Designing an antibody against a bacterial cupin domain

The target is a bacterial cupin domain-containing protein, or possibly one domain of it. The binder, an antibody Fv, meets it at a patch of strands and adjoining loops.

Target sequence: MMNRREVCSLLPLLALTKSWAANDQTLSSRTWPFDELQAKTSGGHTTRPVVNGKISTGEHVEVHETTLDPGEMPHAPHKHAHSEFWLIREGTVELTINGQTHRLGPGGVGLATGNDHHGIKNVGTTPANYFVVAIGNME

Starting antibody: VH: QVQLQESGPGLVKPSQTLSLTCSFSGFLLNTDNMAVGWIRQPSGKGLEWLAYIFADDYKVYNPSLKSRLTISKDTSKNQVSLKITSVTAADTAVYFCAREEPKGVDYWGQGTLVTVSS VL: DIQMTQSTSSLSASVGDRVTITCRASQRISNYLAWYQQKPGKAVKLLIYYASKLRSGVPSRFSGSGSGTDYTLTISSLQQEDFATYFCQQNYRIPLTFGQGTKLEIK

A model of the two together, with the target as the first chain:
Amino acid sequence: MMNRREVCSLLPLLALTKSWAANDQTLSSRTWPFDELQAKTSGGHTTRPVVNGKISTGEHVEVHETTLDPGEMPHAPHKHAHSEFWLIREGTVELTINGQTHRLGPGGVGLATGNDHHGIKNVGTTPANYFVVAIGNME
Amino acid sequence: QVQLQESGPGLVKPSQTLSLTCSFSGFLLNTDNMAVGWIRQPSGKGLEWLAYIFADDYKVYNPSLKSRLTISKDTSKNQVSLKITSVTAADTAVYFCAREEPKGVDYWGQGTLVTVSS
Amino acid sequence: DIQMTQSTSSLSASVGDRVTITCRASQRISNYLAWYQQKPGKAVKLLIYYASKLRSGVPSRFSGSGSGTDYTLTISSLQQEDFATYFCQQNYRIPLTFGQGTKLEIK
């Protein structure tokens, strides 16, 4: 037995069924104002997760913003299969890729492709702030 | 003991280039997270940060003045220099050499007055 | 750019007084704030860093406090040698910026 409300309810139900198959696997379009990003502080750095999931074309993407105190690294240098970009917003960093070091200031961009050995350090006198965009299989 | 000493021309004519040299002693500019640079104070006004330079020759400029500023160093002489092009009366100030660290500007020179006058 | 504002340009006090000087940042600076003392004919002296940490060799009558955008320098018992101009500076972002200063005059 169906009425006008039950027809509208069927639309949300069909959306929920498709949502389980599609939305659990695919990121939705949205924006993240800075004040909505939740900071996680550990030692000399703060990470603000933005997104971690699959985009509509199937690639896995992880984005976070990092604030890094002078002299600090977020972790020891490492490598992994996925590729990473660093988009420097503030401060002065040293990006090391396969033993080669590069100084980057605001507006600077770095890319480490899969399996490059890489690390980042704040070599300035003020906090550094940058976005990390990781693309590809996460393990 | 840590000391920084400014040397400058005293008087510069408008449109010319102002050149300053800082000689420092009691430390080496040889570590990350340490810079030497320049701060100025116009008469009766506040302090304005200009530029600093790191041991690896990385340079940071005040964006409002970047097009007119050049900072450089001579590591063998423990010297840092600043040039300001196309000076006007607004560049009249006491110029300080200073050491910058994460804790702040921990050592300052006594300053040198530069007057820009026709 | 982060503007640093010291609302009081001049302050008069007597030896022995407790003095408080304020500084406001135009945005949050996460305690990356320093206080300096400037006297005529002498090199500028760093007093306080990271908002509240006393530089080695600075008398304990000096202290700093605050967070976010609002910071204070306190001198708990004013001495004659404390006659000077005091200014704050943020070292959170480039360009590094200073407050305009507070001149402390002894009555």

The site includes the target's V123 to P127 loop, a second loop bearing D69 and P70, and strand residues such as T92 and R103. Numbering runs sequentially along each chain shown. All structures and outcomes here are computed, not measured. Each mutant is made from the parent, the best design so far.

1. What happens with heavy-chain P102->I in CDR-H3 and light-chain Y32->V in CDR-L1? Predicted affinity falls steeply. In the parent, the proline rests against target P70 and T125, while the tyrosine hydrogen-bonds to target D69 and lies against P127. Valine cannot make that bond, and isoleucine lacks proline's rigid ring. Either loss could matter, but the mutant has no reliable pose to inspect.

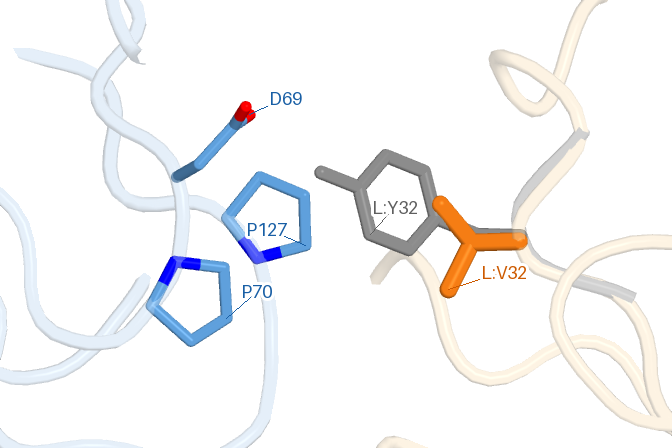
Light-chain Y32->V is laid onto the parent's pose near target D69, P70 and P127, with the old side chain gray, the new one orange and target residues blue. Throughout, dashed lines are the polar contacts of just the one model drawn; only those that persist from model to model count as bonds in the text.

2. How do heavy-chain Y52->W and D56->T, both in CDR-H2, fare? The mutant is expected to be a far weaker binder, and its placement is uncertain. The parent's tyrosine hydrogen-bonds to target T125, and its aspartate forms a salt bridge with target R103. Tryptophan is bulkier and has no hydroxyl, and threonine is uncharged, so both interactions are probably compromised.

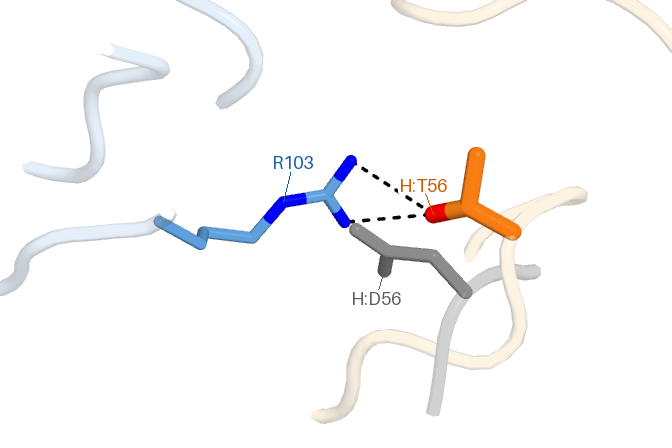
Heavy-chain D56->T is shown beside target R103.

3. What about heavy-chain F54->R in CDR-H2 with light-chain I94->V in CDR-L3? The modelled interface deteriorates badly, leaving no dependable pose. The phenylalanine lies against target G124 and T125, whereas the isoleucine only grazes target E90 and T126. A flat ring suits the exposed backbone at a glycine, making the flexible, charged arginine the likelier culprit, though the swaps are not tested apart.

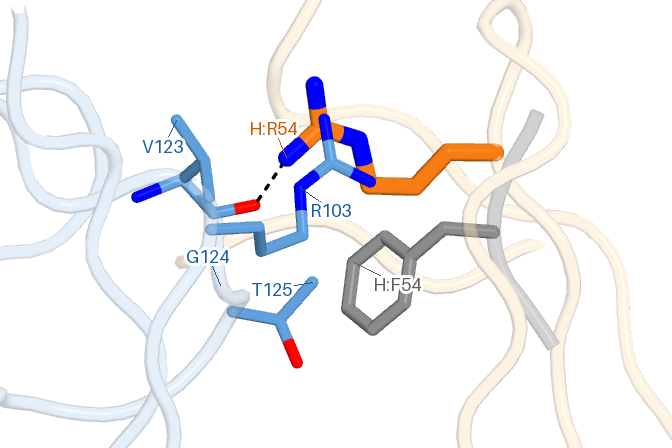
Heavy-chain F54->R is shown with target R103, V123, G124 and T125.

4. What follows from heavy-chain D32->Y in CDR-H1 and light-chain N91->T in CDR-L3? This mutant is predicted to bind much more weakly. The aspartate pairs with target K121 and sits against V123, while the asparagine brushes target T125 to P127. Trading a small acid for a large neutral ring rules out the salt bridge, but the new contacts are too uncertain to assign blame.

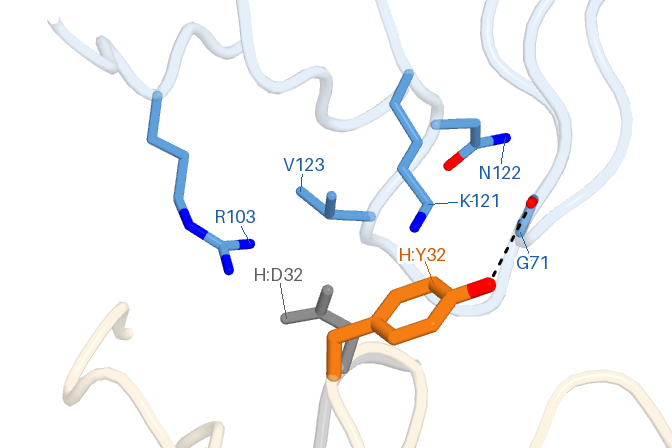
Heavy-chain D32->Y appears among target R103, K121, N122 and V123.

5. How does the antibody respond to heavy-chain Y52->F with light-chain Y92->L in CDR-L3? Predicted affinity falls sharply, and no trustworthy pose emerges. Phenylalanine lacks the hydroxyl that bonds to target T125, and leucine replaces a ring resting on target P127. Aromatic rings pack well against proline, so both swaps may remove something useful.

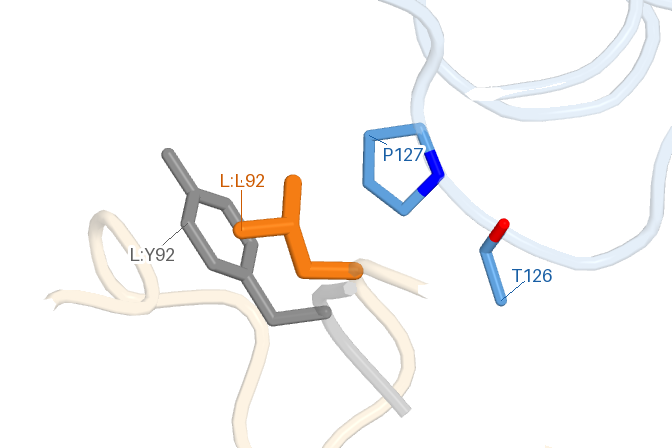
Light-chain Y92->L is drawn beside target T126 and P127.

6. What do heavy-chain P102->T and light-chain Y92->I do together? The result is expected to be a much weaker binder. The original residues cover target P70, T125 and P127, and their replacements cannot be placed with confidence. Branched side chains may fit these surfaces less well than rings do. The starting design remains the parent.

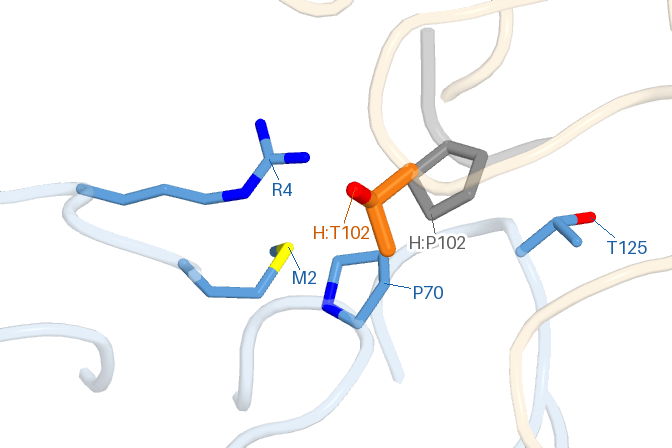
Heavy-chain P102->T appears with target M2, R4, P70 and T125.

7. What if CDR-L1 takes light-chain S30->R and Y32->R? Predicted affinity rises, and this mutant becomes the parent. The serine has no steady contact, but the arginine replacing it reaches target D69 to form a salt bridge. The other arginine turns the tyrosine's hydrogen bond to D69 into a second salt bridge and still lies against target P127. Long, positive side chains appear to suit this acidic spot.

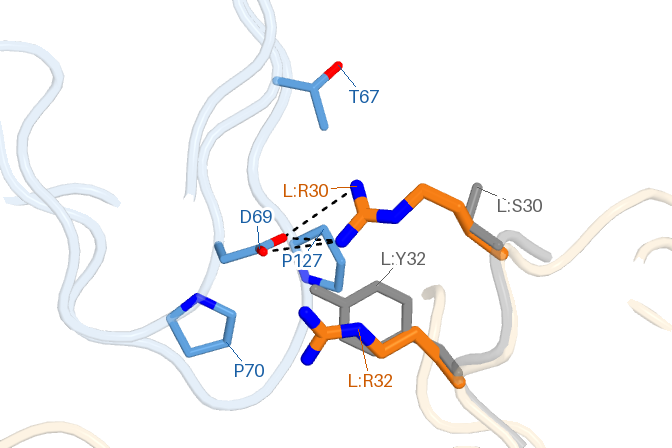
Light-chain S30->R and Y32->R are shown with target T67, D69, P70 and P127.

8. Where do heavy-chain M34->S in CDR-H1 and light-chain R30->N lead? The modelled interface deteriorates severely, with no clear pose. Asparagine is too short and neutral to reproduce arginine's salt bridge with target D69. The methionine makes no lasting target contact, but it may support its own loop, so the lost charge need not be the whole explanation.

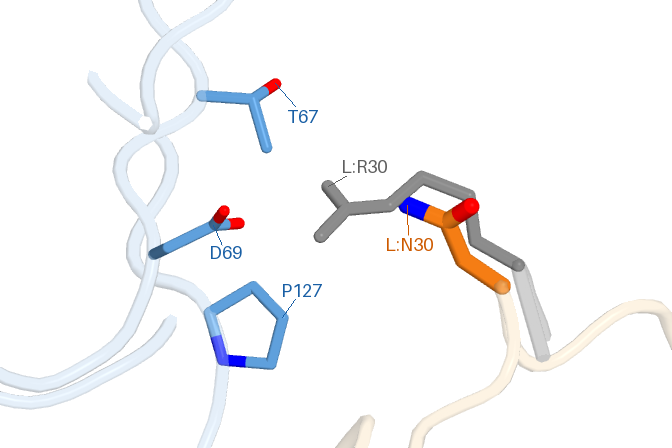
Light-chain R30->N is drawn near target T67, D69 and P127.

9. How about light-chain R30->Y with light-chain R93->H in CDR-L3? The mutant is predicted to bind far more weakly, and its contacts cannot be read reliably. Tyrosine gives up a salt bridge to target D69. The CDR-L3 arginine sits against target E90 but near the like charge of target R89, so replacing it could remove both attraction and repulsion. The parent keeps both arginines.

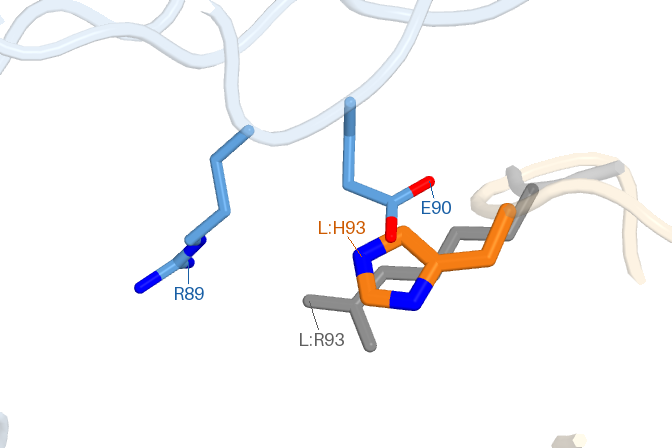
Light-chain R93->H is shown beside target R89 and E90.

10. What comes of heavy-chain A55->H and Y58->F in CDR-H2? This mutant is predicted to bind more tightly, and both swaps carry forward. Phenylalanine keeps the tyrosine's packing against target T92 and R103 and adds L104. Histidine just reaches R103, where alanine has no stable contact, and heavy-chain D32 gains a salt bridge to the same arginine. A closer fit around this strand may explain the gain, though neither swap can claim it alone.

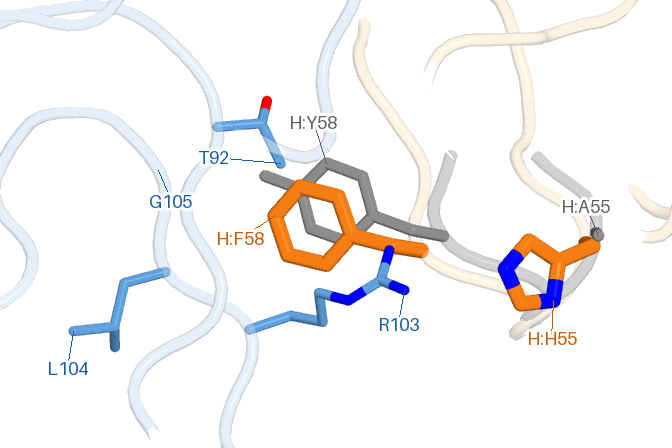
Heavy-chain A55->H and Y58->F appear with target T92, R103, L104 and G105.

11. What is the effect of heavy-chain H55->Y and light-chain R32->F? Predicted affinity holds about level, and the parent stays. Tyrosine, like histidine, only skims target R103. Phenylalanine loses the salt bridge to target D69 but settles against target P70 and P127. Packing against these prolines plausibly offsets the lost charge, at least with light-chain R30 still present.

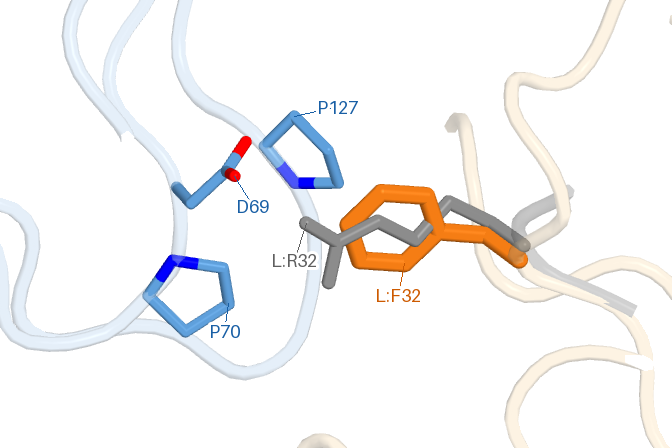
Light-chain R32->F is drawn with target D69, P70 and P127.

12. How do light-chain Y92->E and L96->V in CDR-L3 turn out? The mutant is expected to be a weaker binder. Where tyrosine rests against target P127, glutamate only brushes T126 and P127. Leucine and valine both make marginal contact with target T126, so the missing ring is the more likely cause.

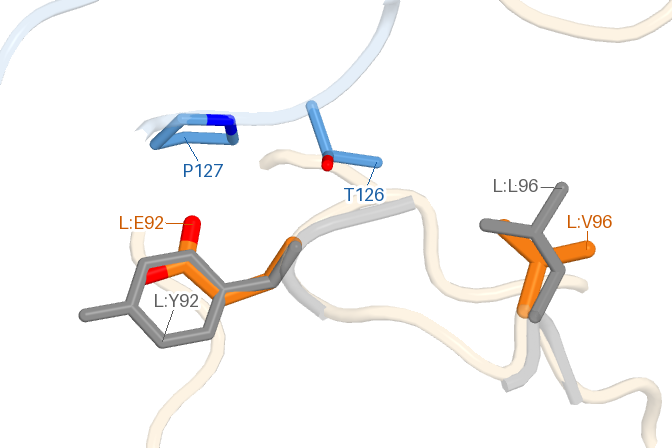
Light-chain Y92->E and L96->V are shown near target T126 and P127.

13. What happens with heavy-chain E100->F in CDR-H3 and light-chain I94->E? The modelled interface improves, making this the parent. The swapped residues' own contacts hardly explain it: phenylalanine touches target T125 less than its predecessor, and the new glutamate only grazes target E90, T92, T125 and T126. The benefit may be indirect, since heavy-chain Y52 now packs against T125 and light-chain N91 hydrogen-bonds to that threonine's backbone.

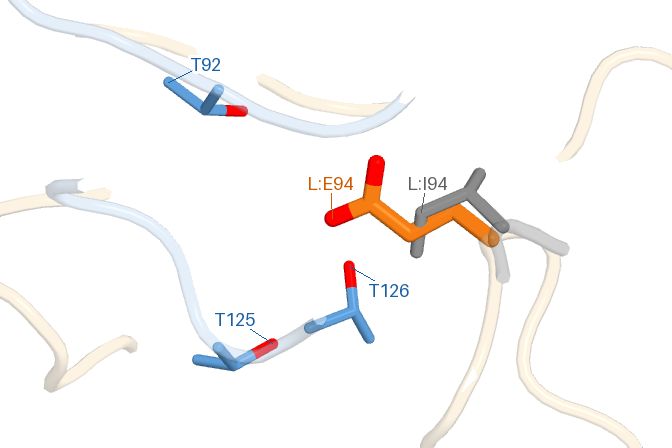
Light-chain I94->E appears beside target T92, T125 and T126.

14. What about heavy-chain F58->Y with heavy-chain E101->I in CDR-H3? Predicted affinity is essentially unchanged, so neither swap is kept. Tyrosine retains contact with target T92 and R103, and trades packing against L104 for a hydrogen bond to the backbone of target G105. That looks like an even exchange. Isoleucine, like the glutamate it replaces, scarcely meets target T125.

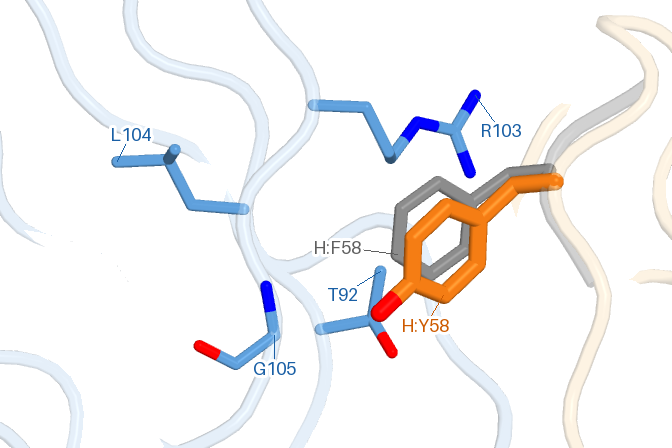
Heavy-chain F58->Y is shown with target T92, R103, L104 and G105.

15. How do heavy-chain N33->W in CDR-H1 and heavy-chain H55->K fare? Predicted affinity falls. The asparagine lies against target P70 and V123 and hydrogen-bonds to the backbone of N122, V123 and G124. Tryptophan replaces all this with packing against target G71, probably because it is too large to fit along the loop. Lysine remains at the fringe of target R103, and a salt bridge gained between heavy-chain D32 and target K121 does not make up the difference.

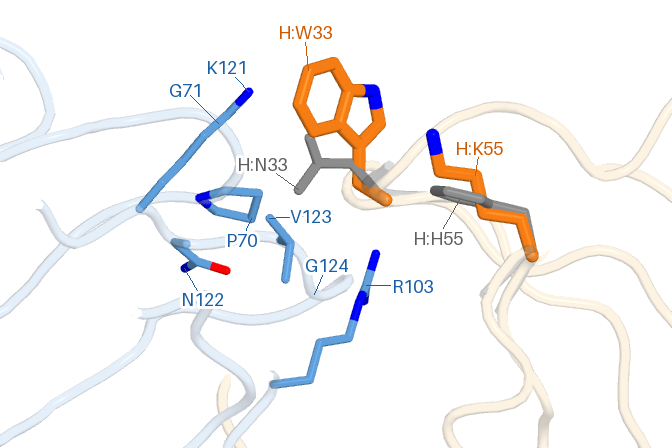
Heavy-chain N33->W and H55->K are drawn with target P70, G71, R103 and K121 to G124.

The best design is mutant 13, which is predicted to bind far more tightly than the start and has a confidently modelled interface. It carries heavy-chain A55->H, Y58->F and E100->F, with light-chain S30->R, Y32->R and I94->E.

Final antibody: VH: QVQLQESGPGLVKPSQTLSLTCSFSGFLLNTDNMAVGWIRQPSGKGLEWLAYIFHDDFKVYNPSLKSRLTISKDTSKNQVSLKITSVTAADTAVYFCARFEPKGVDYWGQGTLVTVSS VL: DIQMTQSTSSLSASVGDRVTITCRASQRIRNRLAWYQQKPGKAVKLLIYYASKLRSGVPSRFSGSGSGTDYTLTISSLQQEDFATYFCQQNYREPLTFGQGTKLEIK

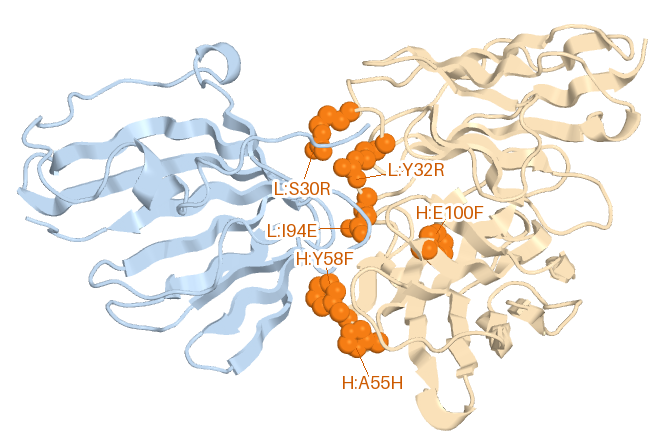
The final complex shows the target in pale blue and the antibody in pale orange, with side chains that differ from the start as orange spheres.

What does this target want from a binder? Because the swaps come in pairs, preferences at single positions are inferences. Along target N122 to P127, the predictions favor hydrogen bonds from compact asparagines at heavy-chain 33 and light-chain 91, and from tyrosine at heavy-chain 52. They also favor rings: heavy-chain F54 against target G124 and T125, light-chain Y92 against target P127, and heavy-chain P102 against nearby target P70.

Around this core, the predictions favor complementary charge. Heavy-chain D32 and D56 pair with target R103, light-chain R93 with target E90, and light-chain R30 and R32 with target D69. There appears to be room for phenylalanine at light-chain 32, for histidine or tyrosine at heavy-chain 55, and for phenylalanine or tyrosine at heavy-chain 58, over target T92 and R103. The changes to avoid are adding bulk at heavy-chain 33, removing the core's rings or hydrogen-bonding groups, and neutralizing light-chain R30 or either of those heavy-chain aspartates.